Client: The target is a PqqD family protein from Lachnospiraceae: MKQNPDLILREIYGKNILMPIRYNEASNDPIYFNEVAALIWKLSDEAKDPTDLLNAVCRSYNLKTGSAEAAAVEGFINQLLESKLILAE

The starting nanobody, numbered sequentially along its chain, is: QVQLQESGGGLVQAGGSLRLSCTTSGFTPSLYSLSWFRQAPGEEREFVGRISSGGRTIRYADSVKGRFTISRDNAKNTFYLQMNSLKTEDTAVYYCAAQDNHSMDLYWGQGTQVTVSS

Predicted starting complex, target first:
Amino acid sequence: MKQNPDLILREIYGKNILMPIRYNEASNDPIYFNEVAALIWKLSDEAKDPTDLLNAVCRSYNLKTGSAEAAAVEGFINQLLESKLILAE
Amino acid sequence: QVQLQESGGGLVQAGGSLRLSCTTSGFTPSLYSLSWFRQAPGEEREFVGRISSGGRTIRYADSVKGRFTISRDNAKNTFYLQMNSLKTEDTAVYYCAAQDNHSMDLYWGQGTQVTVSS
Repeated sequence: MKQNPDLILREIYGKNILMPIRYNEASNDPIYFNEVAALIWKLSDEAKDPTDLLNAVCRSYNLKTGSAEAAAVEGFINQLLESKLILAE
Repeated sequence: QVQLQESGGGLVQAGGSLRLSCTTSGFTPSLYSLSWFRQAPGEEREFVGRISSGGRTIRYADSVKGRFTISRDNAKNTFYLQMNSLKTEDTAVYYCAAQDNHSMDLYWGQGTQVTVSS
């Protein structure tokens, strides 16, 4: 899987902001990521698939399989895929 | 401000059905996925099911597949958990939760008690 190549994550004044690499008429509002969302975005470029990404995030935060926190991470990964902010390739 | 309120909990006999509602306010529904969790006494809170912000992806825990159905009505700012073929093991406090598509922030309702008697 990979990050959407048209987007870049920037840190500006301590905030993580996902934005288009180039300006065009199809502009979208900037997307603000918290620390966990930013980590998921960064890890997605190296992950093989959504399960691999979930496991990598769970290792980074020492989350137990089946926990409410792990379920929330899985849900967020699926939302990133549905909105095409990350791609399954 | 994001607010969630569950309703529809109660006492039901095993094999019966119950429909929970979660009324939401203070956010744009298309920007949030919605989930149901439950917690039985003495246990950790467990995932029940999730519907994506677009409504296109629905995921259930294995323990409830085929018995529970999640749906959302964005016009009414409400989403639902239809619970069929209830078992005593389904006895728990049921929570709805909303998650922002752009962050990992998670907002919880207060919970509603479901008790399944044999």

Consultant: Every structure and every change in binding described here is a computed prediction, and none is a measurement.

Client: The first trial mutates the binder's Met104 to Leu. True or false: this variant would outperform the starting design.

Consultant: False, it is predicted to underperform. Met104, in CDR3, nestles against the target's Val36, Ile40, Ala72, Val73 and Phe76, a hydrophobic patch on its helices. Leucine is hydrophobic too, but this variant has no reliable modelled position on the target, so there are no new contacts to explain the loss.

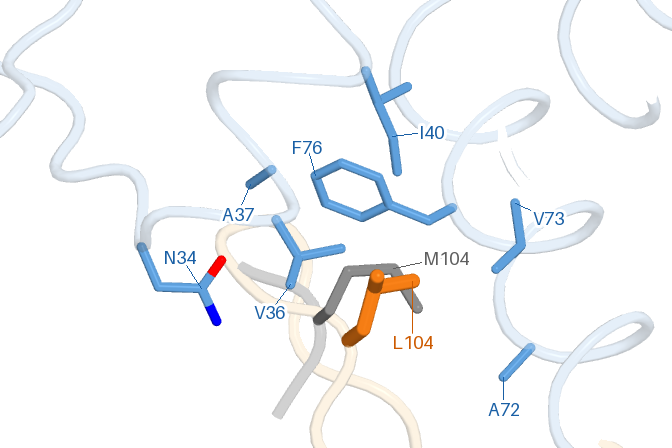
Met104 to Leu, with the old side chain gray, the new one orange, and target residues including Val36, Ile40 and Phe76 blue. Here and below, any dashes link polar atoms that lie close in one sampled model; a bond that most other predictions lack is treated as absent in the text.

Client: Should the binder's Leu106 to Phe be considered a gain-of-binding mutation?

Consultant: No, it loses predicted binding. Leu106, also in CDR3, rests on the target's Ala72. With phenylalanine the binding arrangement is uncertain, perhaps because a large ring fits poorly so close to the helix.

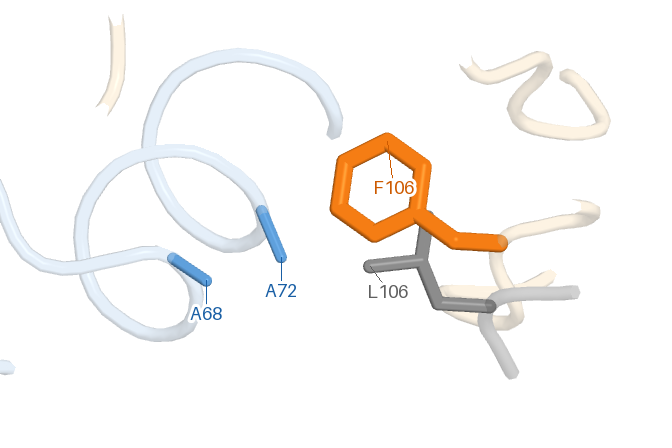
Leu106 to Phe, beside target Ala68 and Ala72.

Client: If the binder's Arg50 were mutated to Tyr, would it lose grip on the target?

Consultant: Yes, its grip is expected to loosen. Arg50, in CDR2, hydrogen-bonds to the backbone of the target's Ala71 and lies over Gly75. The variant cannot be placed with confidence. A stiff ring probably cannot follow the helix surface as arginine's long, flexible chain does.

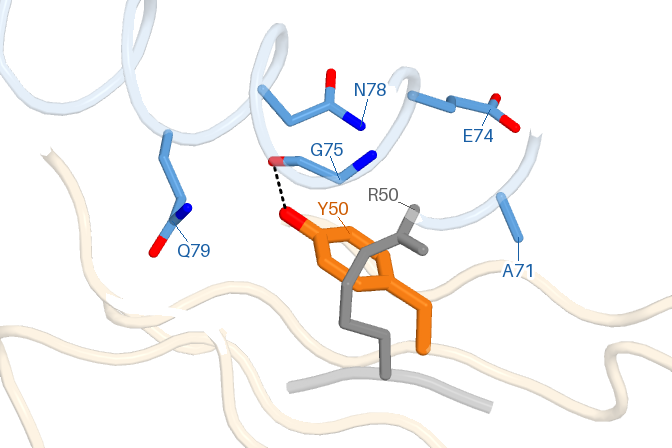
Arg50 to Tyr, with target Ala71, Glu74 and Gly75.

Client: True or false: mutating the binder's His102 to Asn would beat the best design so far.

Consultant: False, it is predicted to fall short. His102, in CDR3, leans on Ile31 in a target strand. The variant yields no dependable complex. Asparagine can still form hydrogen bonds, so the missing ring surface may be what matters.

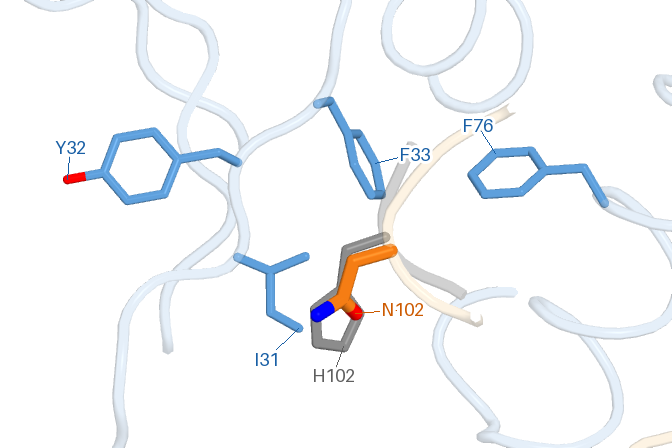
His102 to Asn, near target Ile31, Phe33 and Phe76.

Client: Does a binder combining Thr57 to Ser with Met104 to Leu count as a gain-of-binding variant?

Consultant: No, its computed binding drops. Thr57, in CDR2, only grazes the target's Glu82, while Met104 occupies the hydrophobic patch. The new contacts are unresolved. Leu104 alone also loses in this background, and adding Ser57 does not rescue it.

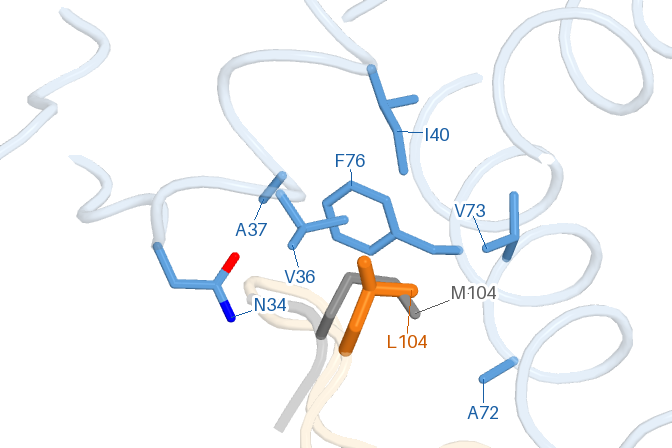
The Met104 to Leu mutation of this pair, with target Val36, Ile40 and Phe76.

Client: Would the binder lose grip with Arg50 to Val?

Consultant: Yes, its modelled grip loosens, and it settles into no clear position. Valine's short side chain cannot donate arginine's hydrogen bond to the target's Ala71 backbone, which plausibly contributes.

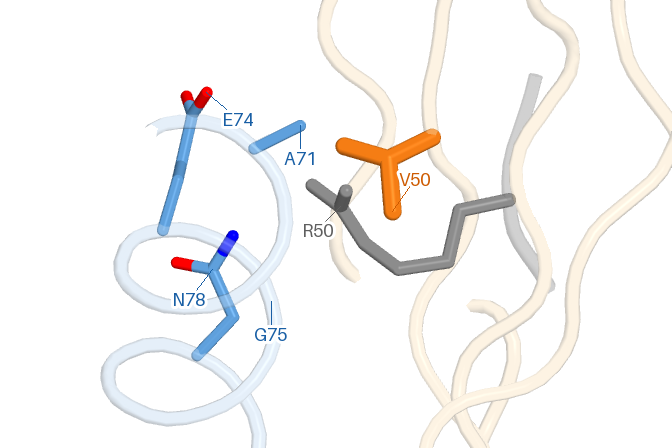
Arg50 to Val, facing target Ala71, Glu74 and Gly75.

Client: True or false: a binder with Ser33 to Glu would outperform the best design so far.

Consultant: False, it is expected to underperform, so the starting design stays in front. Ser33, in CDR1, sits against the target's Gln79. Where glutamate would lie is unclear, but it may crowd that spot or put a charge where water cannot easily reach it.

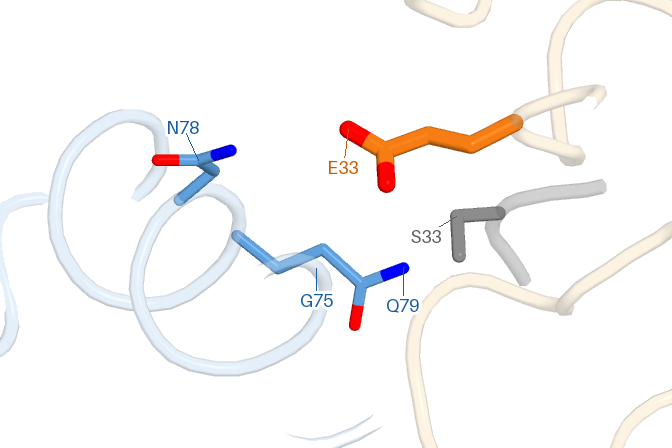
Ser33 to Glu, with target Gly75, Asn78 and Gln79.

Client: Should the binder carrying both Gly54 to Ser and Thr57 to Ser be considered a gain-of-binding variant?

Consultant: Yes, it gains predicted binding and becomes the best design so far, so both mutations carry forward. The old CDR2 residues only brush the target's Glu82. Now Ser54 hydrogen-bonds to Glu82, and Ser57 to the target's Asn78. Small hydroxyl side chains seem to suit this polar stretch of helix, though neither mutation can be credited alone.

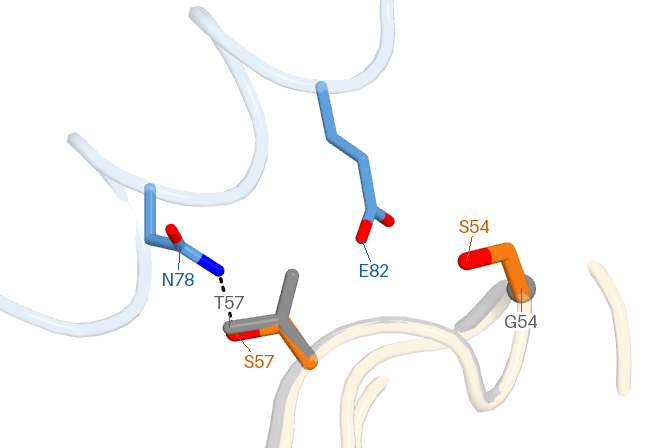
Gly54 to Ser and Thr57 to Ser, with target Asn78 and Glu82.

Client: If that binder also had His102 to Leu, would it lose grip?

Consultant: Yes, its predicted grip loosens sharply. Leucine might seem a natural partner for the target's Ile31, which histidine touches, yet no trustworthy arrangement emerges. Taken with the asparagine result, this suggests the site prefers a flat ring and polar atoms together.

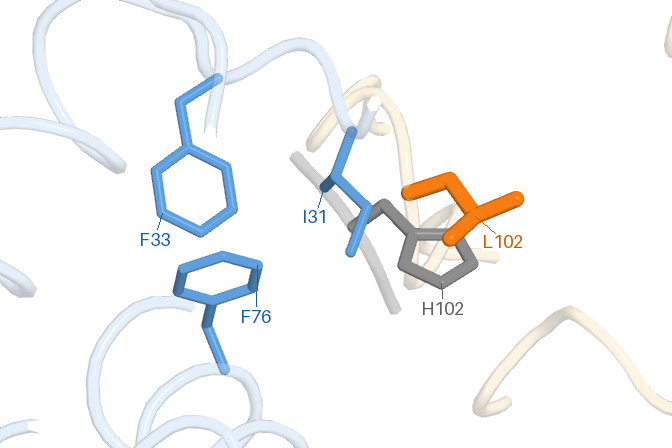
His102 to Leu, laid onto the earlier design's pose, with target Ile31, Phe33 and Phe76.

Client: True or false: the binder's Arg50 to Thr mutation would improve on the best design so far.

Consultant: False, it is predicted to bind far worse. Here Arg50 lies along the target's Glu74 and Gly75 while bonding to the Ala71 backbone. The variant's placement is doubtful. Threonine's hydroxyl likely lacks the reach, and it offers no positive charge beside Glu74.

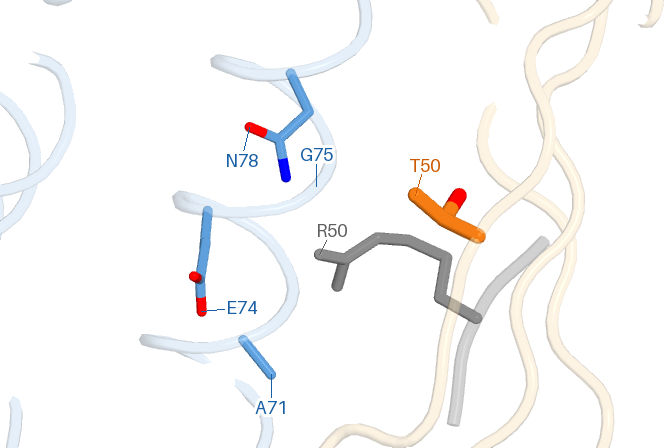
Arg50 to Thr, opposite target Ala71, Glu74 and Gly75.

Client: Is the binder's Met104 to Phe a gain-of-binding mutation?

Consultant: No, modelled binding declines, and the complex is poorly defined. Methionine can bend to fit among the target's Val36, Ile40, Ala72, Val73 and Phe76. Phenylalanine is suitably nonpolar but may be too broad and rigid for that space.

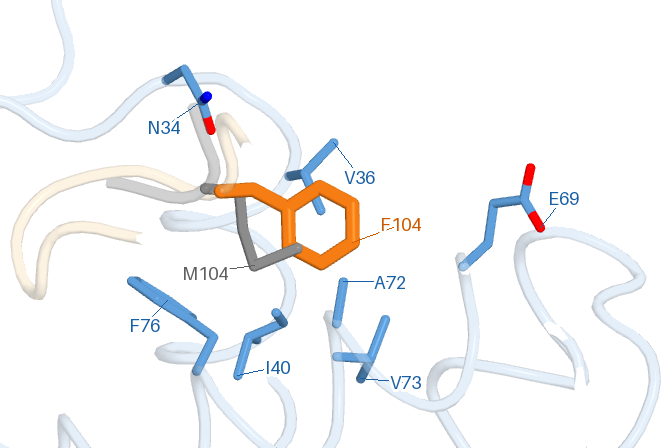
Met104 to Phe, among target Val36, Ile40, Val73 and Phe76.

Client: With Ser54 and Ser57 now in the binder, would Arg50 to Tyr cost it grip?

Consultant: Yes, its grip is predicted to loosen greatly, again without a convincing bound position. The serines apparently cannot make up for arginine's contacts with the target's Ala71, Glu74 and Gly75. Aromatic, small nonpolar and small polar replacements all fall short.

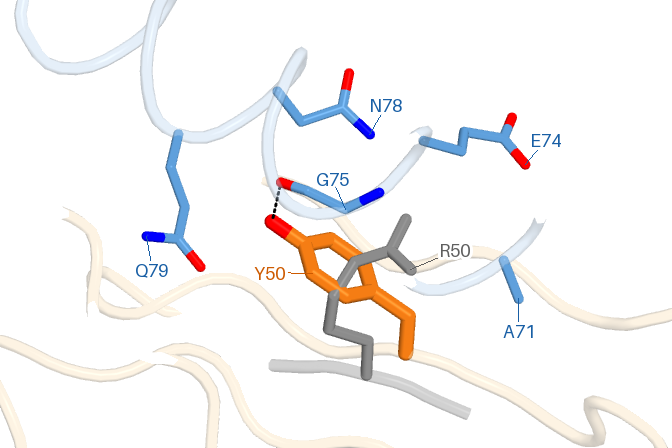
Arg50 to Tyr, alongside target Ala71, Glu74, Gly75 and Asn78.

Client: True or false: the binder with Asp100 to Arg would outperform the best design so far.

Consultant: True, it is predicted to outperform it, and Arg100 carries forward. Asp100, in CDR3, hardly reaches the target's Phe76, and arginine makes no lasting target contact. The differences appear elsewhere. The binder's framework Phe47 gains packing and a backbone-to-backbone hydrogen bond with the target's Gly66, and its His102 picks up the target's Leu85, while its Ser33 loses touch with the target's Gln79. The effect looks indirect, possibly a change in loop shape or in how the nanobody sits.

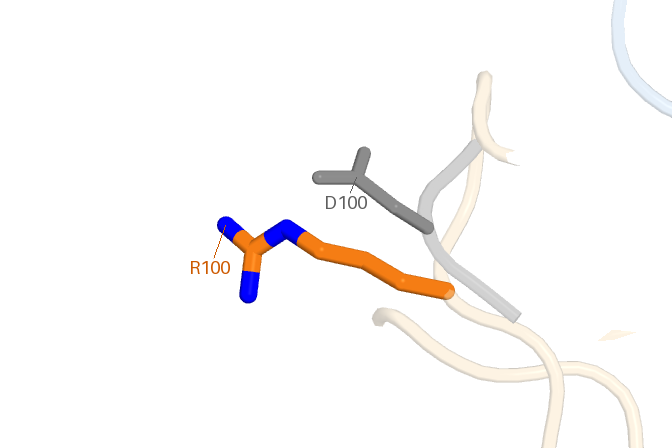
Asp100 to Arg, with no target residue close enough to be drawn.

Client: Should His102 to Ser in this binder be considered a gain-of-binding mutation?

Consultant: No, the predicted loss is large. By now His102 touches the target's Ile31, Gln79 and Leu85 and hydrogen-bonds to Ser83. Serine is probably too small to span those residues, although the variant's structure is too uncertain to show it.

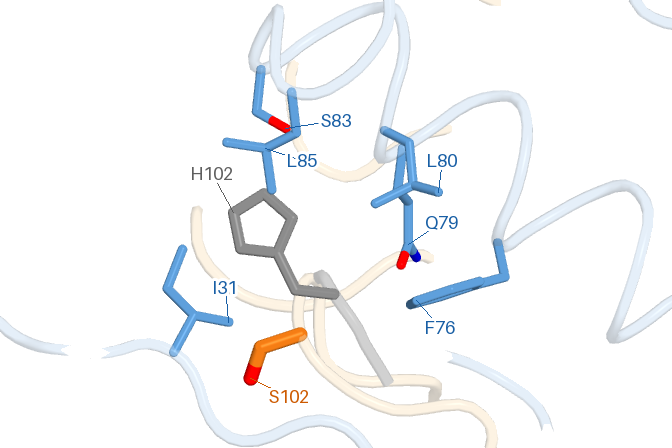
His102 to Ser, with target Ile31, Gln79, Ser83 and Leu85.

Client: If the binder's Gln99 were mutated to Ser, would its grip suffer?

Consultant: Yes, its computed grip weakens severely. Gln99, in CDR3, hydrogen-bonds to the backbone of the target's Ala72 and lies against Ala72 and Gly75. The variant finds no definite seat. Serine is also polar, but presumably too short to reach that backbone.

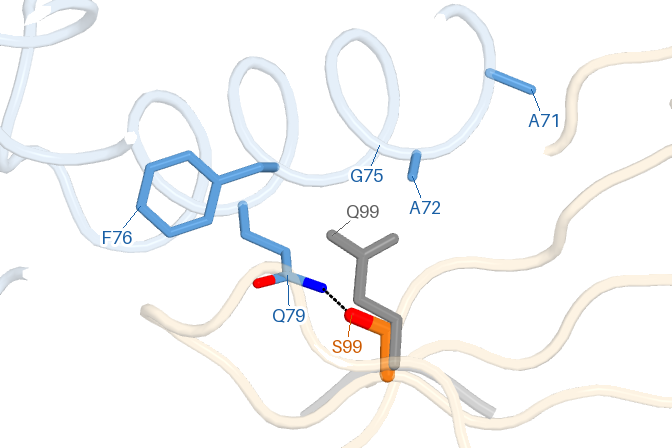
Gln99 to Ser, near target Ala72, Gly75 and Phe76.

Client: True or false: the binder with Ser103 to Asp would beat the best design so far.

Consultant: False, the two are predicted to roughly tie, and Ser103 stays. Either residue at this CDR3 position merely skims the target's Phe76, which may be why the added charge matters so little.

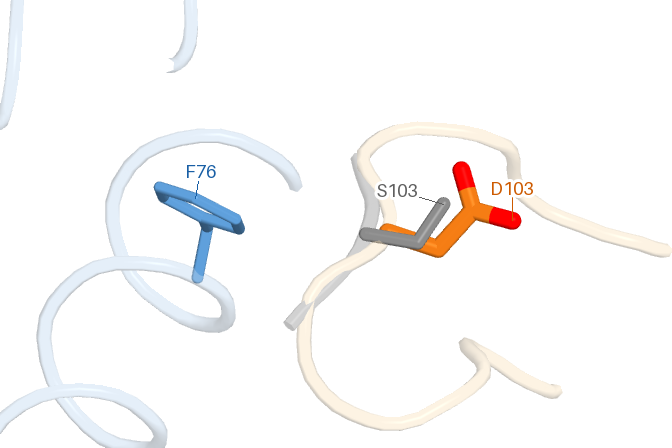
Ser103 to Asp, beside target Phe76.

Client: Does the binder's Leu106 to Val qualify as a gain-of-binding mutation?

Consultant: No, predicted binding falls steeply. Leu106 now covers the target's Ala68 and Ala72, and with valine no credible fit appears. Alanines project very little, so a shorter side chain may fail to meet them. Since phenylalanine also loses, leucine's size and shape seem well matched.

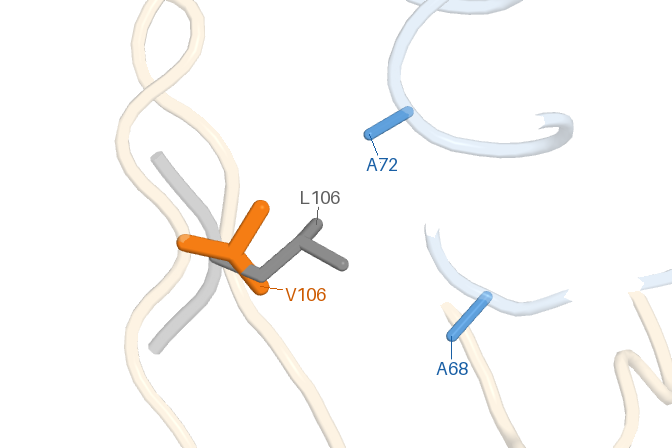
Leu106 to Val, with target Ala68 and Ala72.

Client: If Met104 to Leu were made in the binder carrying Ser54, Ser57 and Arg100, would it lose grip?

Consultant: No, its grip is predicted to tighten, and the mutation is kept. Leu104 retains methionine's contacts with the target's Val36, Ala37, Ile40, Val73 and Phe76, and gives up Ala72, so the contacts alone do not explain the gain. The same mutation loses in the starting design. The intervening mutations may position CDR3 so that the less flexible leucine can fit.

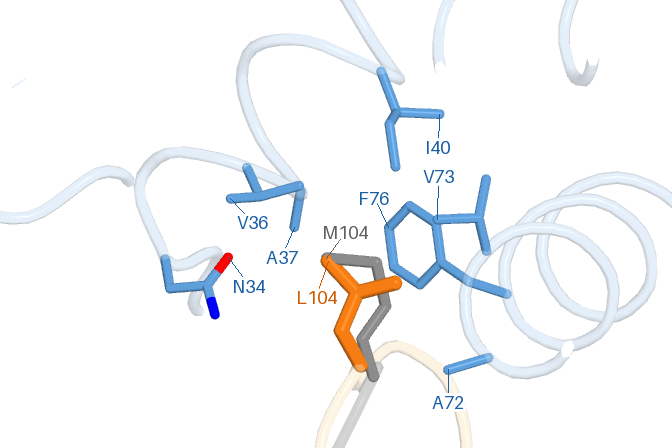
Met104 to Leu, amid target Val36, Ala37, Ile40, Val73 and Phe76.

Client: Which design ranks best overall?

Consultant: The one combining Gly54 to Ser, Thr57 to Ser, Asp100 to Arg and Met104 to Leu. It is predicted to bind far better than the start, with a confidently modelled interface. Its sequence is: QVQLQESGGGLVQAGGSLRLSCTTSGFTPSLYSLSWFRQAPGEEREFVGRISSSGRSIRYADSVKGRFTISRDNAKNTFYLQMNSLKTEDTAVYYCAAQRNHSLDLYWGQGTQVTVSS

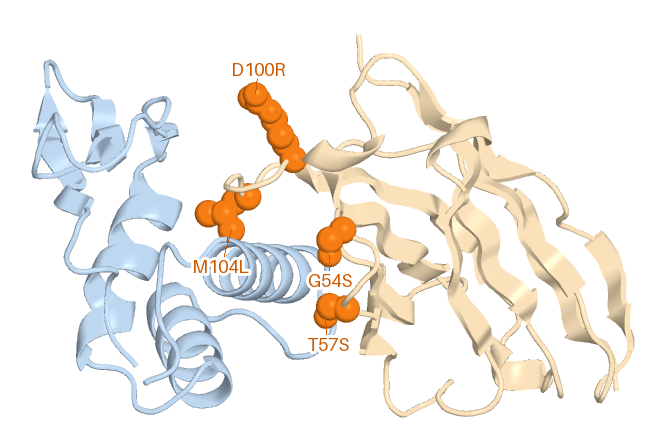
The whole final complex, with the target pale blue, the binder pale orange and the side chains that differ from the start as orange spheres.

Client: What does this target want from a binder?

Consultant: The predictions favor a binder that follows the target's helical surface from Ala68 to Ser83. At the alanine-rich end they favor nonpolar cover, supplied by the binder's Leu106 and its framework Phe37, Phe47 and Trp108. The neighboring hydrophobic patch takes a medium-sized nonpolar side chain at binder position 104, with leucine preferred in the presence of the other three mutations.

Midway along, they favor long hydrogen-bond donors. The binder's Arg50 and Gln99 reach the target's backbone, and its Arg50 and Arg59 form salt bridges with the target's Glu74. At the polar end they favor small hydroxyls, with the binder's Ser52 and Ser54 bonding to the target's Glu82, and its Ser53 to Gln79. The bond from binder Ser57 to target Asn78 is not evident in the final model. Histidine is favored at binder position 102, where it combines packing with a hydrogen bond, and arginine over aspartate at 100, apparently indirectly.

The predictions argue against replacing the binder's Arg50 or His102, shortening Gln99 or Leu106, or putting phenylalanine at 104 or 106 or glutamate at 33.